# Side-chain changes in a minibinder against a tyrosine-type recombinase/integrase

The site on this tyrosine-type recombinase/integrase from a Herpetosiphonaceae bacterium poses a mixed chemical problem. Its helices present arginines and carboxylates, while its loops expose nonpolar side chains and glycine-rich backbone. A binder has to cover the nonpolar surface without leaving buried polar groups short of partners.

Target sequence: MRQRGWWREKEPFVPQISTSIPRSMPRLGFSQAHAAAIVANLTGEVQLAARLALSSGLRVNELARLRIEVDFENKTIKIVGSNAKGGRQRIVTRLLDPTVLDDVPRDRNYVFTNPGNFARVAQRQVAAARDAAGISAGTGLGMHAFRATYAEQFLRRAITTDGLTEAAARRALTLQLGHFSVDVTYRYCPKIT

Starting binder, 63 residues in three helices: MTIEEAFEYFKDNFKMGVIDLEDVEFMIENLESDIKKKGLGEEHKISLQFLKAFAEWVKRQLQ

A model of the two together, with the target as the first chain:
């Protein structure tokens, strides 16, 4: 059963903006190549956060408040209800690059310092790294855009490397992202290949 | 692509939980900063107008 609820248009809305068409479809995610270039231009905690986002699909606010839910032995991350959007717990059981956990600190309560402000810092630093890599400003994409990058890479690997059918790969991705419906995977990645 | 098609794309992604108001607000902040700092042109200013209109629509849905 879907949990998004039925959106009712509260009133007709006609945007009062220029009739000019954006040069391209407004993107909600970085390409694989752009994400790699951005990470190469990051340092410190924000680089680790970007690598975690690319490996796990965690949302920026889930990363900012990430606590001792990391299971280093089994290479999993549990998102508990208090940190989950909509209160839904999940376990991220398939990190695309589990070696990212080698750099996660194990001796403190939160993975990142200043958890109350980290999301804002990460968004700004990713935008700066995007600029440093020579990537177009586009629609102002930042740290939040790595989740779509993760989703696309997950599906490609699941199908081309692990031999899953597309249907099975999308079901697996749905579980990793904590969605109720596979339909959301089509928003991240409408077509594979 | 038309402005209407782009707006429907964003609305669908909001309804599906792919993007939320906080994400859009960060995109607006980033784009405003980039435009001012780098002197980006009309295309980016139009994108900013678009994002602000979308954020307004989202806020109406949350009331």
């Amino acid at each position: 059963m879907r949990q998004r609820g039925w959106w009712r248009e509260k009133e007709p809305f006609v945007p009062q903006i220029s009739t000019s068409i954006p040069r391209s479809m407004p993107r909600l995610g970085f390409s694989q190549a752009h994400a790699a270039a951005i990470v190469a231009n990051l340092t410190g905690e924000v680089q680790l956060a970007a690598r975690l986002a690319l490996s796990s699909g965690l949302r920026v606010n889930e990363l900012a408040r990430l606590r001792i839910e990391v299971d280093f032995e089994n290479k999993t991350i549990k998102i508990v209800g208090s940190n989950a959007k909509g209160g839904r717990q999940r376990i991220v059981t398939r990190l695309l690059d589990p070696t990212v956990l080698d750099d996660v600190p194990r001796d403190r309560n939160y993975v990142f310092t200043n958890p109350g402000n980290f999301a804002r810092v990460a968004q700004r630093q990713v935008a700066a790294a995007r600029d440093a890599a020579g990537i177009s400003a586009g629609t102002g994409l930042g740290m939040h855009a790595f989740r779509a990058t993760y989703a696309e890479q997950f599906l490609r690997r699941a199908i081309t490397t692990d031999g899953l059918t597309e249907a099975a790969a999308r079901r697996a991705l749905t579980l990793q992202l904590g969605h109720f419906s596979v339909d959301v995977t089509y928003r991240y990645c409408p077509k594979i290949t | 692509m038309t402005i209407e098609e782009a707006f429907e794309y964003f609305k669908d992604n909001f309804k599906m939980g792919v993007i939320d108001l906080e994400d859009v607000e960060f995109m607006i902040e980033n784009l405003e900063s980039d435009i001012k700092k780098k002197g980006l042109g009309e295309e980016h200013k139009i994108s900013l107008q678009f994002l602000k209109a979308f954020a307004e629509w989202v806020k109406r849905q949350l009331q």

All structures, and all gains, losses and neutral effects, are computed rather than measured. Each variant is built on the best design so far, called the template.

## V18L/D34I/I46Y

With V18L/D34I/I46Y, computed binding goes down sharply. In the template, binder loop residue V18 rests against target R187 and Y188, binder D34 forms a salt bridge with target R130, and binder I46 grazes target S18 and S20. The variant has no reliable pose. Isoleucine cannot keep the salt bridge, but either of the enlarged side chains could also be responsible.

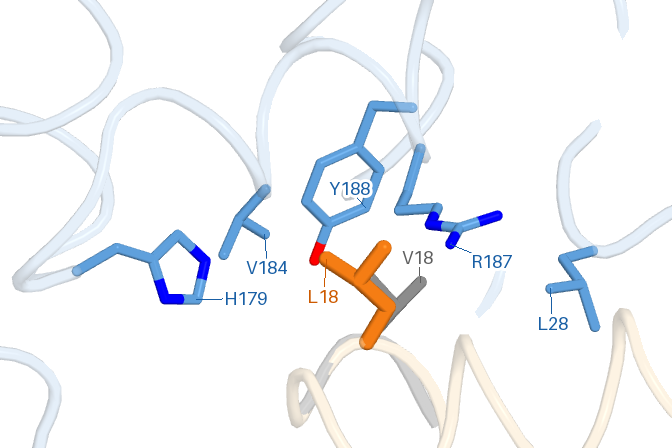
V18L, laid onto the template's pose, is shown near target V184, R187 and Y188, with the old side chain gray, the new one orange and target residues blue. Throughout, dashed lines are the polar contacts of just the one model drawn; a bond that most other predictions lack is treated as absent in the text.

## D23T/L40M/E43M

D23T/L40M/E43M is expected to reduce affinity greatly. Binder D23, in helix 2, originally lies against target H144, whereas binder L40 only brushes target A137 and binder E43 has no steady partner. The variant cannot be placed with confidence, and the three effects cannot be separated.

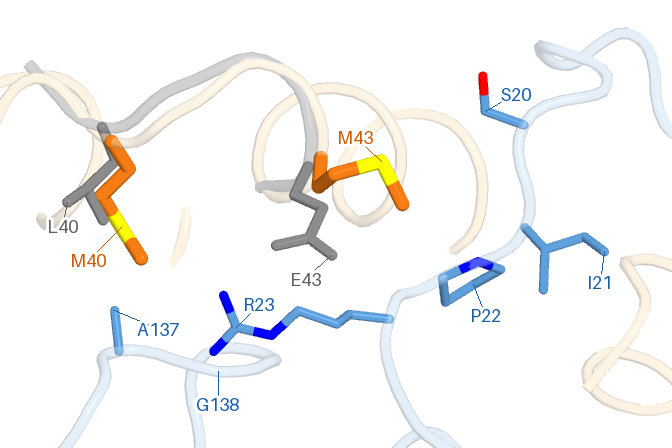
E43M and L40M are laid onto the template's pose beside target P22, R23, A137 and G138.

## D12E/F14W/F26M

Computed binding goes up with D12E/F14W/F26M, which becomes the template. In helix 1, binder E12 keeps the salt bridge to target R187, while W14 loses the contact that phenylalanine made with target W7. In helix 2, binder M26 retains target Q123 and trades target R120 for V60, a nonpolar neighbor that may suit flexible methionine. Binder Y9 and N13 also gain interactions with target R187, although some helix 1 packing disappears. No single mutation can be credited.

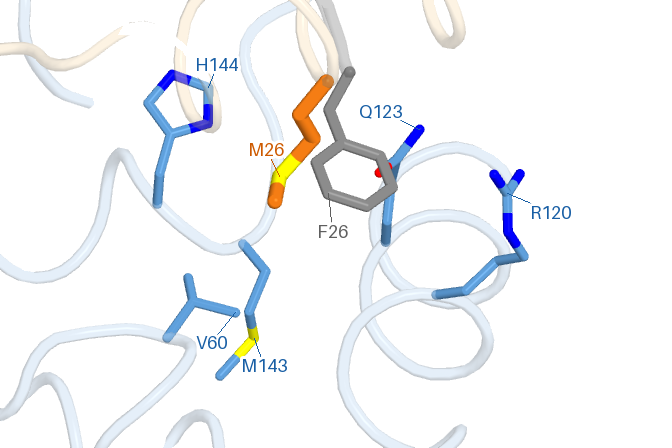
F26M is shown among target V60, R120, Q123 and H144.

## D23Q/M26N/R60I

D23Q/M26N/R60I sends computed binding far down. The template sets binder D23 against target H144, binder M26 against target V60 and Q123, and binder R60 against target F13. Short, polar asparagine may be a poor partner for target V60, but with three mutations and no dependable pose this remains conjecture.

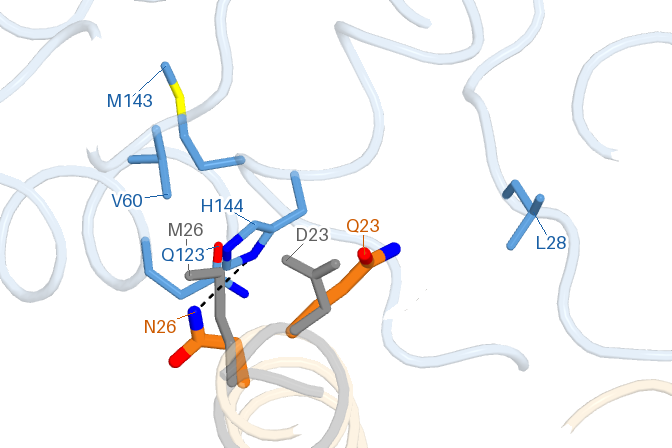
M26N and D23Q are shown with target V60, Q123 and H144.

## L51I

L51I alone is expected to reduce affinity severely. Binder L51, in helix 3, touches target T139, and its isomer yields no credible complex. Isoleucine branches closer to the backbone, which may disturb the helix or its local packing.

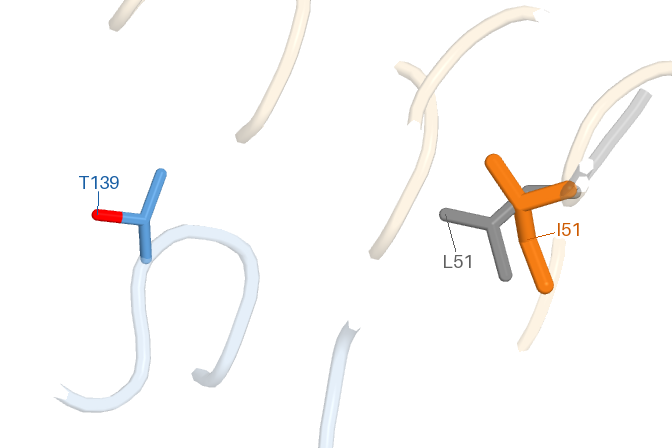
L51I is shown beside target T139.

## F7Y/E22R/I46T

For F7Y/E22R/I46T, computed binding goes down steeply. In the template, binder F7 contacts target V14, binder E22 hydrogen-bonds to target N61, and binder I46 skims target I17, S20 and P22. Both the charge reversal and the two added hydroxyls could hurt, and the uncertain pose cannot distinguish between them.

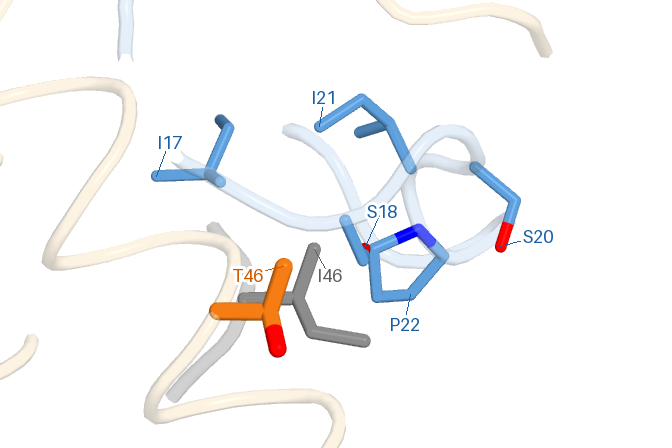
I46T is shown near target I17, S20 and P22.

## D23L

The single mutation D23L drives computed binding far down. The binder's aspartate sits against target H144, whereas the leucine variant has no well-defined placement. Threonine and glutamine here also accompany large losses, so the carboxylate may matter more than its simple packing contact suggests.

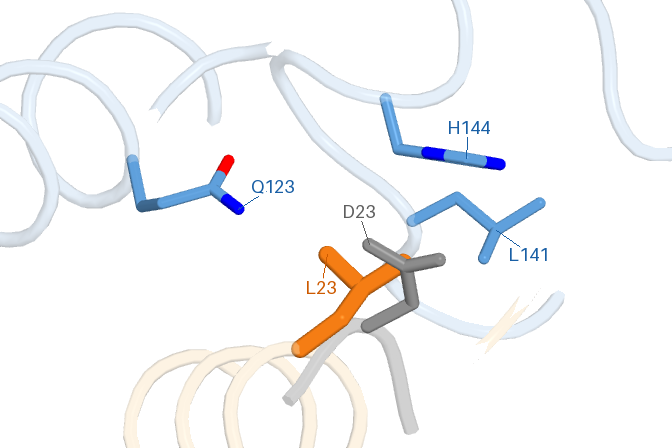
D23L is shown with target Q123, L141 and H144.

## H44Y

H44Y is expected to enhance affinity and is carried forward. The histidine, in binder helix 3, only just reaches target loop residues S136, A137 and G138. Tyrosine hydrogen-bonds to the first and lies against the other two, probably because the longer side chain closes a gap. Binder Y9 also gains contact with target P26.

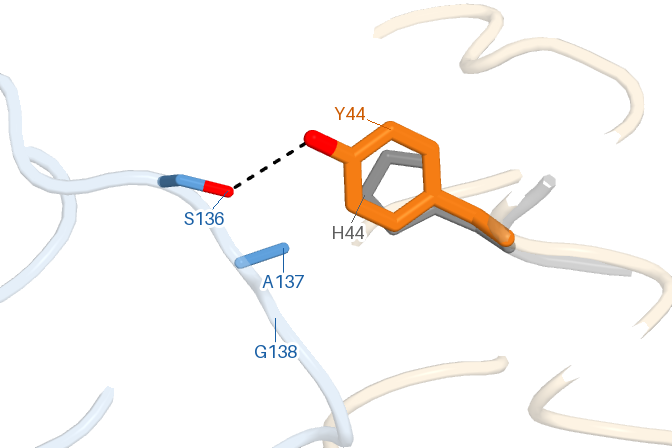
H44Y is shown beside target S136, A137 and G138.

## Q61F

Q61F leaves computed binding essentially unchanged and is not retained. Neither side chain at this helix 3 position engages the target steadily. New contacts from binder A6 and F50 to target I21 bring no clear benefit.

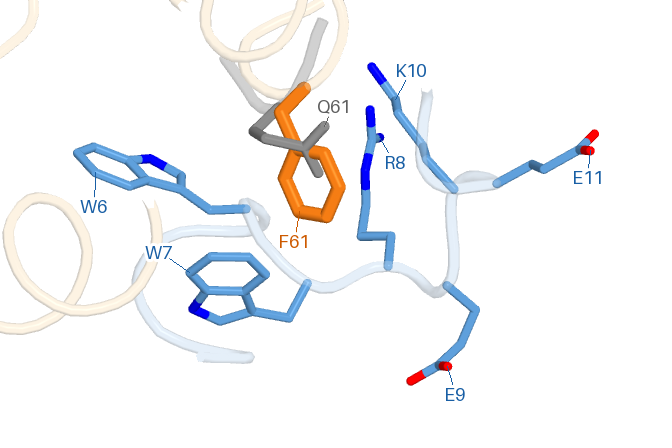
Q61F is shown with target W6 through E11.

## K15D/G17A/D20R

A large drop in computed binding follows K15D/G17A/D20R. Binder K15 has no steady partner in the template, binder G17 lightly touches target R59 and H179, and binder D20 forms a salt bridge with target K85. Arginine would put like charges together, and alanine could restrict the binder's loop, but there is no trustworthy pose to test either idea.

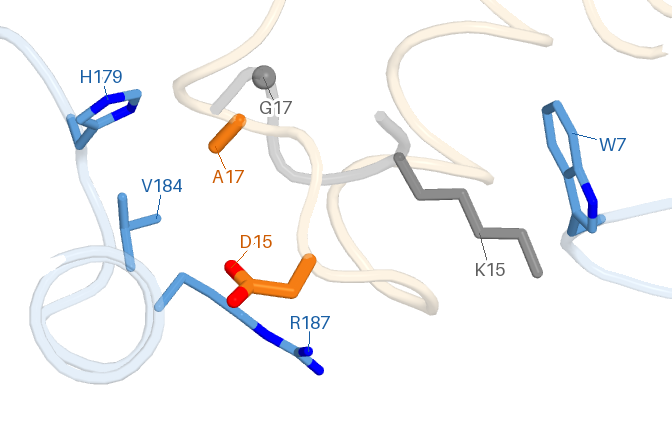
K15D and G17A are laid onto the template's pose near target W7, H179, V184 and R187.

## Y9V/E12D/W14F

Y9V/E12D/W14F is expected to reduce affinity substantially. Valine gives up the contact of binder Y9 with target P26. Binder D12 forms a salt bridge with target R187, which E12 scarcely reaches in this template, and binder position 14 stays unengaged. Elsewhere, binder M27, L31 and L51 all lose target T139. Because two mutations restore starting residues, Y9V is a plausible cause, though it is not isolated.

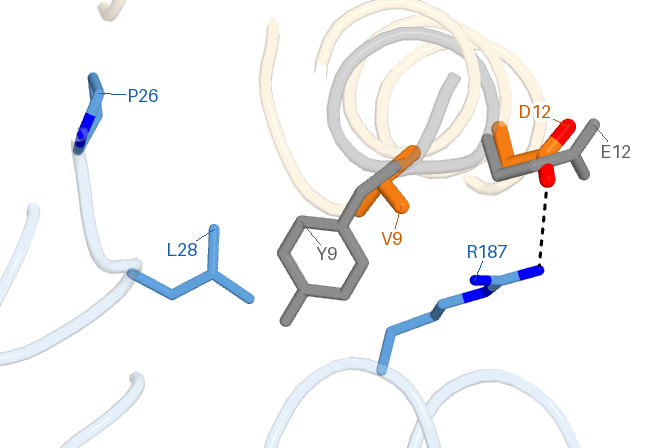
Y9V and E12D are shown with target P26, L28 and R187.

## K38H

With K38H, computed binding goes up strongly, making this variant the template. The lysine, in binder helix 2, forms a salt bridge with target D131. Histidine hydrogen-bonds to that aspartate instead and also rests on target A137. Binder N30 gains a hydrogen bond to target Q123, while some packing elsewhere is lost. A compact polar ring may serve the adjacent carboxylate and methyl group better than a flexible lysine does.

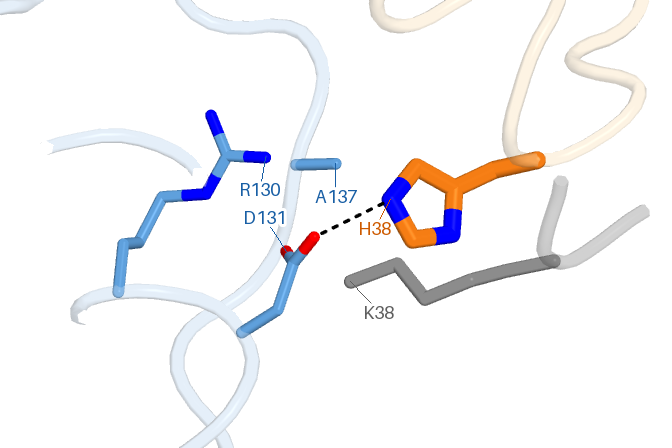
K38H is shown with target R130, D131 and A137.

## M1I

M1I has little effect on expected affinity, so the template stands. The binder's terminal methionine grazes target S20 and I21. Isoleucine contacts target I21, R23 and P26 and makes a main-chain hydrogen bond with the first. Binder Y9, however, loses its interactions with target R187, which may offset the gains.

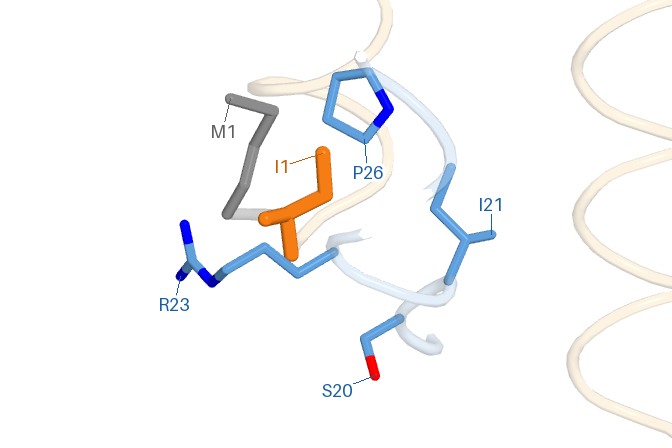
M1I is shown near target I21, R23 and P26, with the old binder laid onto the new pose.

## E43G

Computed binding goes down markedly with E43G. Binder E43 barely reaches target R23 and S24, and glycine makes no steady contact. The pose shifts, adding salt bridges elsewhere but bringing binder D34 near the like-charged target D131 and removing the packing of binder N30 against target Q123. Local contacts do not explain the loss; glycine may loosen helix 3.

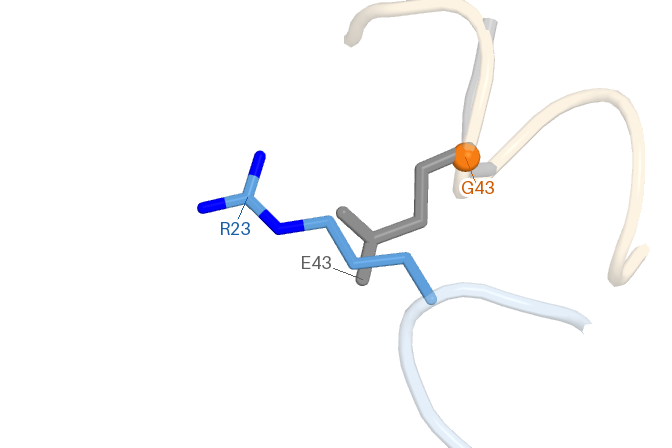
E43G is shown near target R23, with the old binder laid onto the new pose.

## D23N/K37R/I46K

D23N/K37R/I46K is expected to reduce affinity by a wide margin. In the template, binder K37 forms a salt bridge with target D131, while binder D23 and I46 brush target H144 and I17, respectively. No reliable pose emerges. Arginine keeps the charge, whereas asparagine removes a carboxylate, consistent with the other losses at binder position 23. The lysine replacing a nonpolar residue could also contribute.

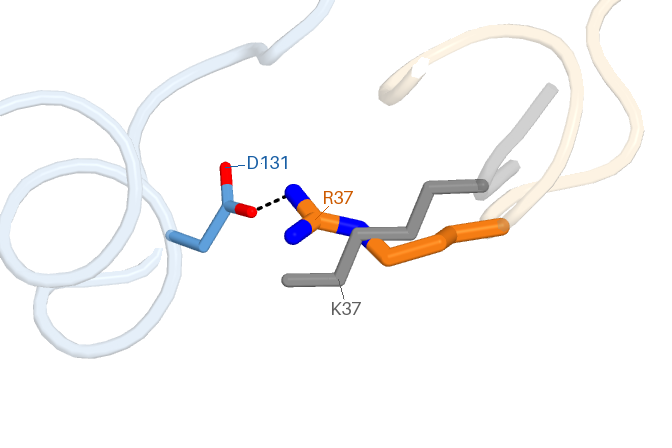
K37R is shown beside target D131.

## D12E/F14W/F26M/K38H/H44Y

The best design overall carries these five mutations. Its computed binding is far above that of the start, and its interface is confidently predicted.

Final sequence: MTIEEAFEYFKENWKMGVIDLEDVEMMIENLESDIKKHGLGEEYKISLQFLKAFAEWVKRQLQ

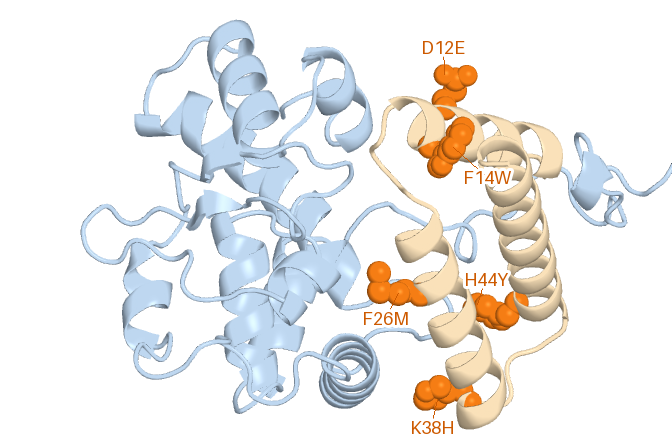
The final complex is shown with the target pale blue, the binder pale orange and the side chains that differ from the start as orange spheres.

## What the predictions favor

The predictions favor a binder whose helix 2 mixes polar and flexible nonpolar groups. Binder E22, N30, D34 and K37 pair with target N61, Q123, R130 and D131, respectively, while binder M26 and M27 cover target V60, H144 and P26. The clearest gains come from hydrogen-bonding rings at binder positions 38 and 44, beside target D131 and the S136–G138 loop. Binder Y9 and N13 hydrogen-bond to target R187, the nonpolar binder residues M16 and V18 flank that arginine, and acidic binder D20 meets target K85.

The predictions disfavor replacing binder D23, moving the branch of binder L51 or placing glycine at binder position 43. Charge reversals at binder D20 and E22 and substitutions of binder Y9, D34 or I46 also look risky, although that evidence comes only from combined mutations.